# Editing a nanobody against an AsnC family protein

The starting design is a 116-residue nanobody that sits against a helix, a loop and a strand of its target, an AsnC family protein from an uncultured bacterium. All structures and binding outcomes here are computed predictions, not laboratory measurements.

Target sequence: MEKERIICGYHTLINWDNTSEEKVSALIEVKVTPQRGMGFDKLAERIYQYSEVNALYLMAGGFDFMVIIEGKTMRQVAQFVSDKLAPLDSVLSTATHFVLKKYKDHGTVLSDEIQDERMLITP

Starting nanobody: EVQLQASGGGLVQAGGSLRLSCAASRSILNLYLMGWYRQAPGKQRELVASIFDDGETDYPDSVKGRFAISRDNAENTVYLQMNSLKPEDTAVYYCNTMTRNMRDFWGQGTQVTVSS

Predicted structure:
């Protein structure tokens, strides 16, 4: 599986809401100029090399990339956009959305609601 | 939507000064972050100054101490004072803003040329 790149990695999913750490997630819509050939892939390569970038997706629809980053404050996210994304010639516009609460992430429920264990049903 | 109009570019000798203006179509009190960028031919666009709604500013090392960003809320205008200009400062200068909804908008560029 790993040699065939079917399994590309392993990572620990942490519910930071259950810690004293304050982490902010942002989802950044990026619109770019029309691209030819390998243009999207080359631009993506520029973007995902920034250590702030947790995930980068090429999107269908009204914008071209979704960038997911971790930052401490709205100001730090704005600084990333202004320092790292806005200078890219192909970037026409961005729109940033802060995550207020994560209910489920990568298939794992992150809610801090207490569940009645008797209600956990296996088939 | 915010429309931005940059002006004040021109030709200046090395060591000289210029002041750029960026007029906004709405009150700049509703804008979260305003910035100046520049792009020389064949080079990537770079941030040269930014100012937050509370007045906090930031500059890259290449212009720190020479450039100053400021704003005039009554005129809905952001300024870039450029002192001790060098030939390598020659570029098209653009202003940019990020609204409180975290959406960005660009102005048209103004040419700055610094002769040696």
């Amino acid at each position: 599986m790993e040699k065939e790149r079917i399994i590309c990695g392993y990572h620990t999913l942490i519910n930071w809401d259950n810690t004293s750490e304050e982490k902010v997630s942002a989802l950044i819509e990026v619109k770019v100029t029309p691209q030819r050939g390998m243009g999207f892939d080359k631009l993506a390569e520029r973007i995902y090399q920034y250590s702030e970038v947790n995930a980068l997706y090429l999107m269908a629809g009204g914008f071209d990339f979704m960038v997911i980053i971790e930052g401490k404050t709205m100001r730090q996210v704005a600084q990333f956009v202004s320092d790292k994304l806005a200078p890219l010639d192909s970037v026409l516009s961005t729109a940033t959305h802060f995550v207020l609460k994560k209910y489920k992430d990568h298939g794992t429920v992150l809610s801090d609601e207490i569940q009645d264990e008797r209600m956990l049903i296996t088939p | 939507e915010v429309q931005l109009q940059a002006s004040g570019g021109g030709l200046v000798q090395a060591g000289g000064s210029l002041r750029l203006s960026c007029a906004a179509s709405r009150s700049i009190l509703n804008l979260y972050l305003m910035g100046w960028y520049r792009q020389a031919p064949g080079k990537q666009r770079e941030l040269v100054a930014s100012i937050f709604d509370d007045g906090e500013t930031d500059y890259p090392d290449s212009v720190k101490g020479r450039f100053a960003i400021s704003r005039d809320n009554a005129e809905n205008t952001v300024y870039l004072q450029m002192n001790s200009l060098k030939p390598e400062d020659t570029a098209v200068y653009y202003c940019n803003t990020m609204t409180r909804n975290m959406r960005d908008f660009w102005g048209q560029g103004t040419q700055v040329t610094v002769s040696s």

Residues are numbered sequentially along each chain, without an antibody numbering scheme. On the target's helix, binder Y32, L33, M98 and M102 gather around A78. From CDR2, binder F52 rests on target R75 and Q79, while binder D54 and E56 form salt bridges with that same arginine. Binder D58 lies near another negative charge, target D83.

CDR3 runs along the target's strand, where binder M102 and D104 make backbone hydrogen bonds with target T96 and T94, respectively. The framework also takes part: binder Y37, Q39, R45 and W106 meet the target's loop from A86 to V91. Each variant below is made from, and compared with, the best design so far, called the reference.

1. The first variant changes D to Q at position 54 and E to Y at position 56. Relative to the reference, these edits make the predicted interaction weaker. Both CDR2 acids pair with target R75 in the reference, and neither replacement carries a charge. The variant cannot be placed reliably on the target, so lost charge pairing is only a likely explanation, and the cost cannot be divided between the edits. Neither is kept.

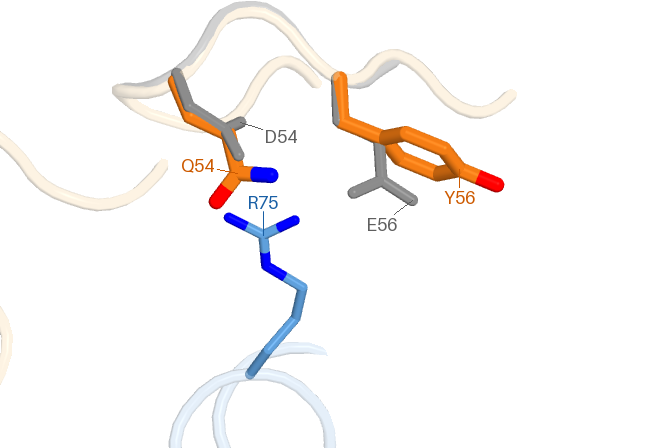
D to Q at position 54 and E to Y at position 56, laid onto the earlier design's pose, with old side chains gray, new ones orange and target R75 blue. Throughout, dashed lines are the polar contacts of just the one model drawn; the description keeps to bonds found in a majority of the models.

2. For R to W at position 103, the model reports greatly impaired binding. In the reference, this CDR3 arginine lies against target A95, between the binder residues that pair with the strand. A rigid, bulky indole may fit poorly where a flexible, charged chain lies, although the variant's position is too uncertain to show this. Arginine stays.

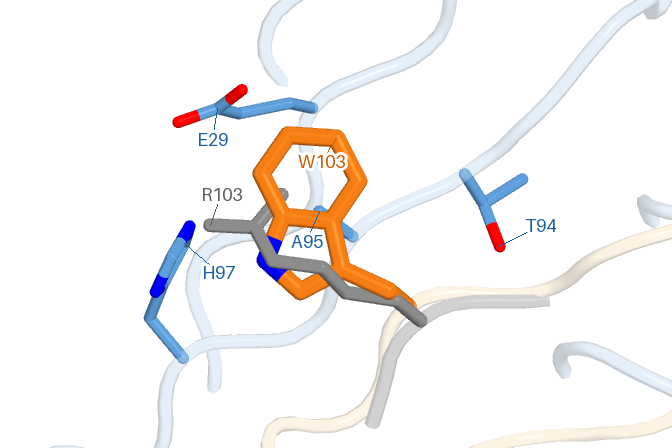
R to W at position 103, with target E29, T94, A95 and H97.

3. The form with F to G at position 52 and D to N at position 104 is predicted to perform worse than the reference. Glycine removes the ring that covers target R75 and Q79. Asparagine neutralizes a CDR3 side chain that touches target S93 and hydrogen-bonds to T94. No dependable arrangement of the complex emerges, and either edit could be responsible. Both are dropped.

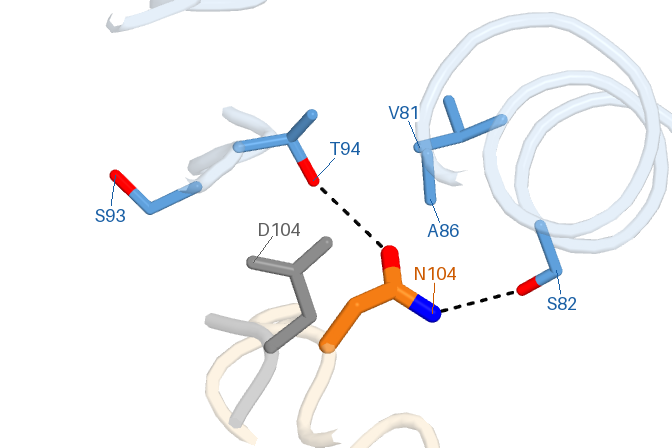
D to N at position 104, with target V81, S82, A86, S93 and T94.

4. If F to H at position 52 is introduced, the computed verdict is a large impairment. Histidine keeps a ring but is smaller and more polar than phenylalanine, so it may be a poorer cover for the hydrocarbon portions of target R75 and Q79. This is inferred from the old contacts, since the new ones are unresolved. The edit is not kept.

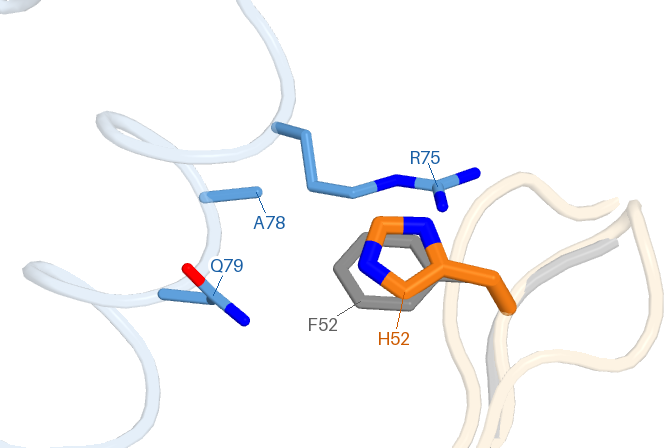
F to H at position 52, laid onto the earlier design's pose, with target R75, A78 and Q79.

5. With D to N at position 54, predicted binding comes out weaker than for the reference. Asparagine has nearly the shape of aspartate and still touches target R75, but it cannot form a salt bridge. Nearby, binder E56 loses its own bridge to R75 and binder F52 loses contact with target Q79, while binder Y32 gains contact with R75. The charge at position 54 may therefore help organize this whole patch. Aspartate stays.

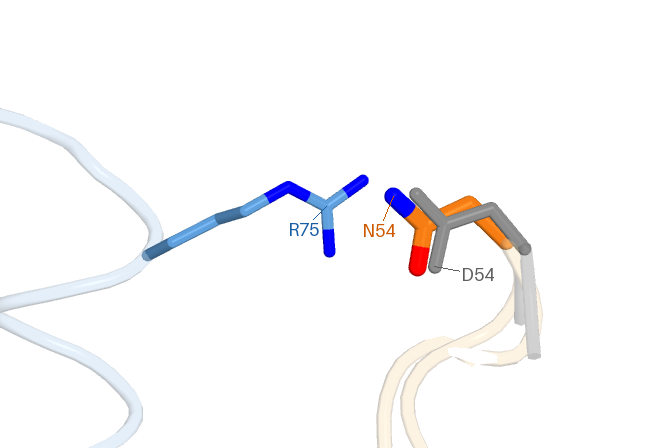
D to N at position 54, with target R75.

6. Following F to Y at position 52, the target is expected to be bound less well than by the reference. Tyrosine adds only a hydroxyl to the ring beside target R75 and Q79. A hydroxyl can be costly to bury without a partner, but the model gives no trustworthy geometry for checking that idea. The starting design remains the reference.

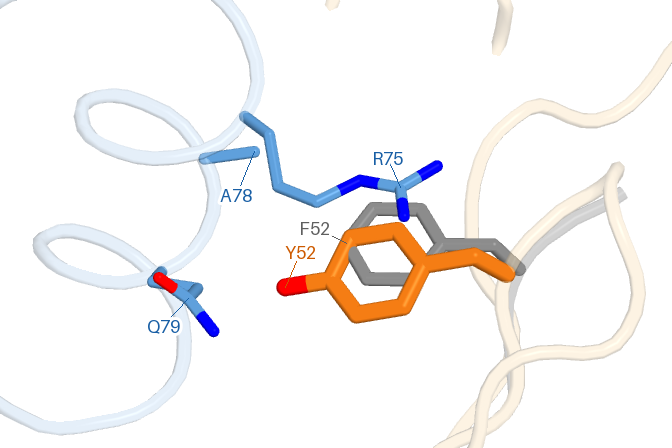
F to Y at position 52, with target R75, A78 and Q79.

7. Relative to the reference, F to W at position 52 together with D to N at position 58 makes the predicted interaction stronger. The larger ring still covers target R75 and Q79 and also reaches A78. Binder N58 makes no persistent contact, but the edit removes a negative charge from beside target D83. Elsewhere, binder Y37 gains a hydrogen bond to target S82, while binder L33 and R103 loosen from target A78 and A95, respectively. Broader packing and reduced repulsion are both plausible causes, and this variant cannot separate them. Both edits pass into the new reference.

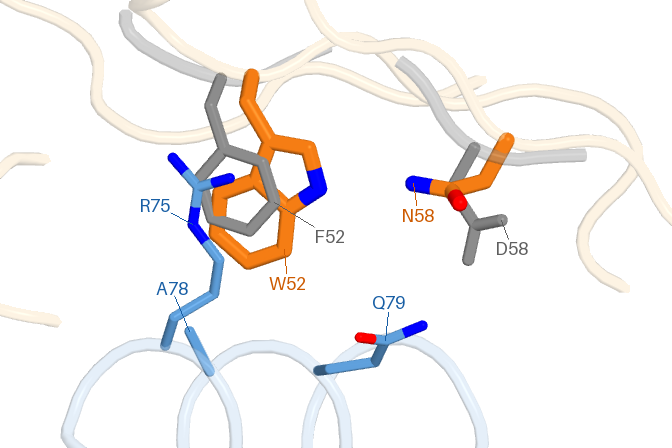
F to W at position 52 and D to N at position 58, with target R75, A78 and Q79.

8. For L to F at position 33 with D to E at position 54, the model reports essentially unaltered binding. In CDR1, leucine only grazes target A78 and S82, whereas phenylalanine settles against S82. The longer acid at position 54 loses the salt bridge to target R75, suggesting that reach matters as well as charge. Binder R103 regains target A95, and binder Y37 gives up its new hydrogen bond. Gains and losses may cancel, and neither edit is carried forward.

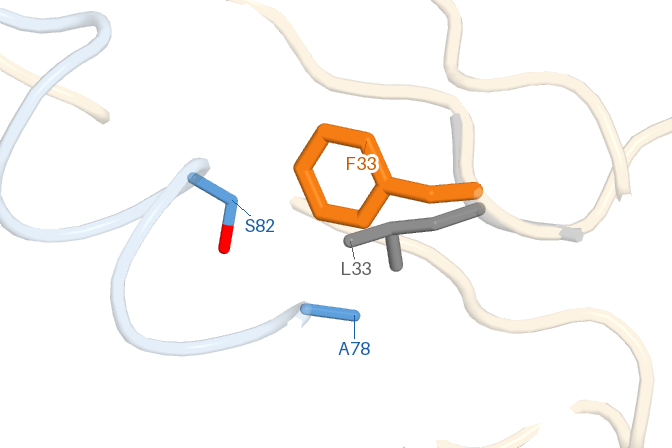
L to F at position 33, with target A78 and S82.

9. Against the target, the form with D to Y at position 104 is predicted to perform far worse than the reference. Aspartate fits closely against target S93 and T94, hydrogen-bonding to both the backbone and side chain of T94. A large aromatic ring may prevent the strands from approaching so closely, though the variant has no reliable placement to confirm it. The edit is discarded.

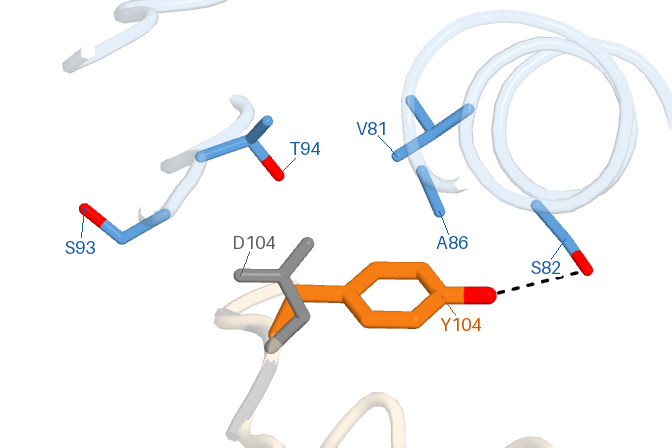
D to Y at position 104, with target V81, S82, A86, S93 and T94.

10. If W to L at position 52 and N to R at position 101 are introduced, the computed verdict is severe impairment. Leucine lacks the broad, flat face that spans target R75, A78 and Q79. Arginine adds length and charge at a CDR3 position that only brushes target T96. Losing the ring would fit the earlier sensitivity of position 52, but the new contacts are uncertain and neither edit is tested alone. The reference stands.

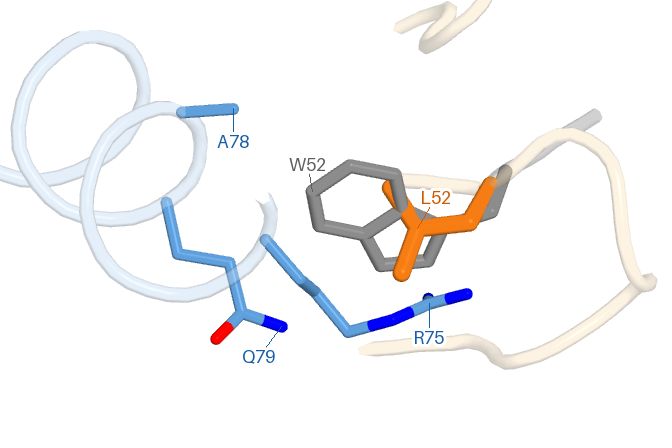
W to L at position 52, with target R75, A78 and Q79.

11. With M to V at position 98, modelled binding comes out far weaker than for the reference. This CDR3 methionine lies on target A78 and V81, a small hydrophobic patch on the helix. Valine is also hydrophobic but may be too short to fill the space. The model does not settle on a bound arrangement, and the edit is dropped.

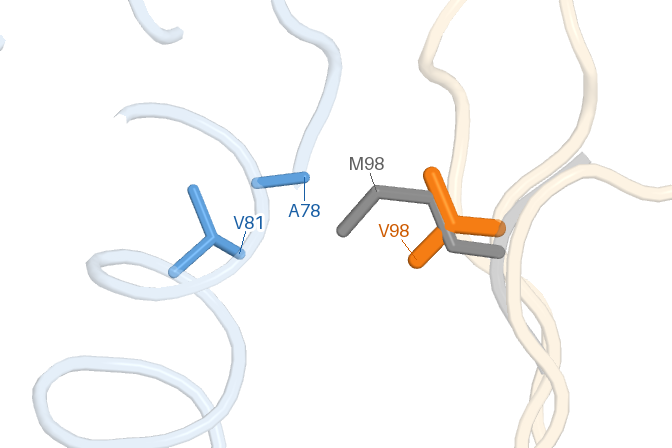
M to V at position 98, with target A78 and V81.

12. Following D to T at position 104, the target is expected to be bound better than by the reference. Threonine preserves the hydrogen bonds to target T94, although it packs less against S93 and T94. Binder R103 returns to target A95, while binder D53 loses a salt bridge that it makes with target R75 in the reference. These contacts do not clearly explain the gain. Perhaps a neutral hydroxyl is easier to withdraw from water than a carboxylate. This variant becomes the reference.

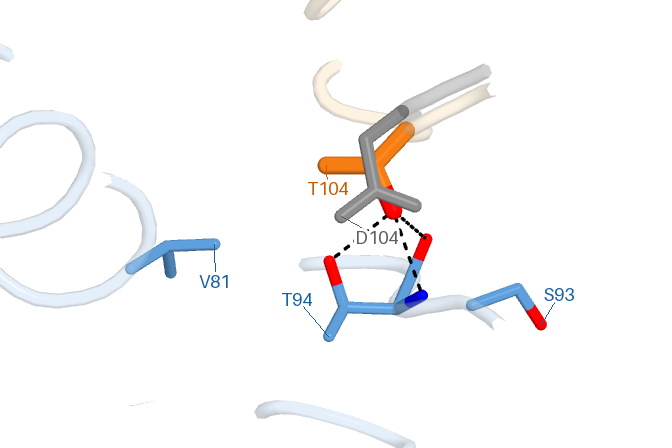
D to T at position 104, with target V81, S93 and T94.

13. Relative to the reference, N to S at position 30 makes the predicted interaction neither noticeably stronger nor weaker. Neither side chain makes lasting contact with the target from this CDR1 position, which probably explains why exchanging small polar residues matters so little. Asparagine stays.

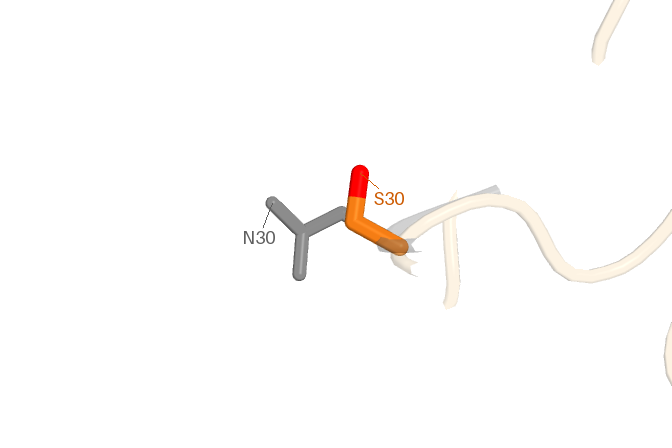
N to S at position 30, with no target residue close enough to be drawn.

14. For M to I at position 98, the model reports improved binding. Isoleucine touches target A78 and V81 just as methionine does, so the contacts alone do not explain the difference. Being less flexible than methionine, it may lose less freedom on binding, while its extra carbon may fill space that valine leaves empty. The edit joins the reference.

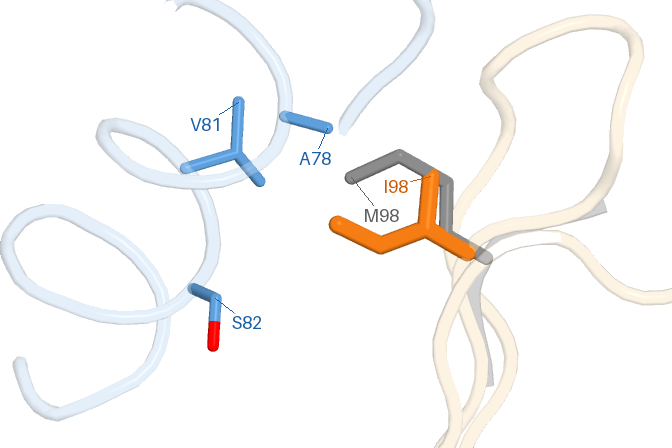
M to I at position 98, with target A78, V81 and S82.

15. The form with I to E at position 98 is predicted to perform far worse than the reference. Glutamate still reaches target A78 and V81, but their nonpolar side chains offer nothing to balance its charge. The likely cost is burying a carboxylate, a reminder that touching the same residues does not imply suitable chemistry. Isoleucine stays.

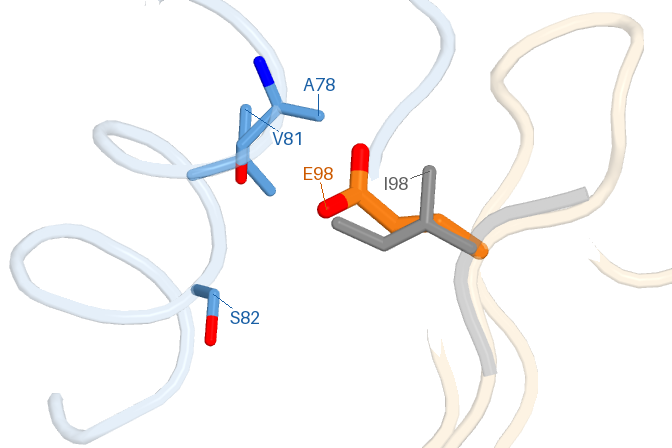
I to E at position 98, with target A78, V81 and S82.

16. With D to N at position 54 and T to S at position 104, computed binding comes out weaker than for the reference. Asparagine reduces the salt bridge with target R75 to a glancing touch. Serine keeps the hydrogen bonds to target T94 but lacks threonine's methyl group. The edit at position 54 is unfavorable alone in variant 5, making it the likelier cause, though serine may contribute. Neither edit is kept.

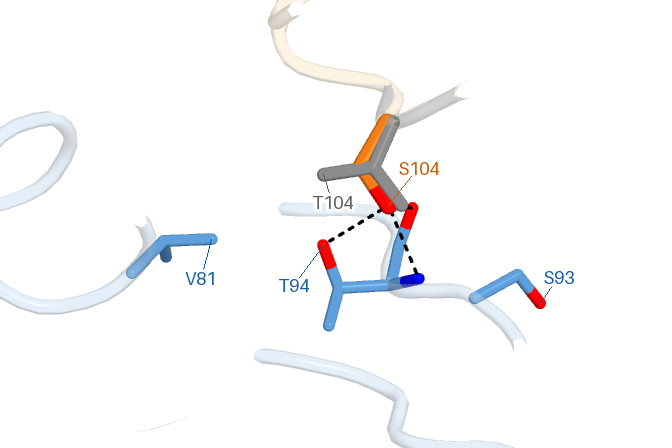
T to S at position 104, with target V81, S93 and T94.

The best design overall is variant 14, which carries F to W at position 52, D to N at position 58, M to I at position 98 and D to T at position 104. Its predicted binding is far better than that of the starting design, and its interface is modelled with moderate confidence.

Final nanobody: EVQLQASGGGLVQAGGSLRLSCAASRSILNLYLMGWYRQAPGKQRELVASIWDDGETNYPDSVKGRFAISRDNAENTVYLQMNSLKPEDTAVYYCNTITRNMRTFWGQGTQVTVSS

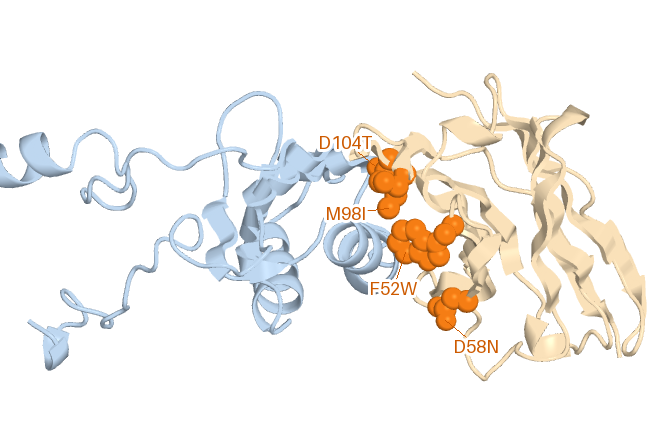
The whole final complex, with the target pale blue, the binder pale orange and the side chains that differ from the start as orange spheres.

On the target's helix, the predictions favor close nonpolar packing beside charge pairing. Binder position 98 suits isoleucine against target A78 and V81, while the shorter valine and charged glutamate fare much worse. Position 52 suits a broad, largely nonpolar ring over target R75, A78 and Q79. Histidine and tyrosine are disfavored there, and the support for tryptophan comes jointly with neutralizing binder position 58 near target D83. The best design keeps acids at positions 54 and 56 facing target R75, with the clearest evidence for aspartate at 54.

Along the target's strand, the predictions favor a compact hydrogen-bonding residue at binder position 104, with threonine the best of those tried against target T94. They argue against tyrosine there and tryptophan at position 103. Binder M102 on the strand and the framework residues Y37, Q39, R45 and W106 on the target's loop remain in contact in the final design. They are sensible to preserve, although no variant tests them.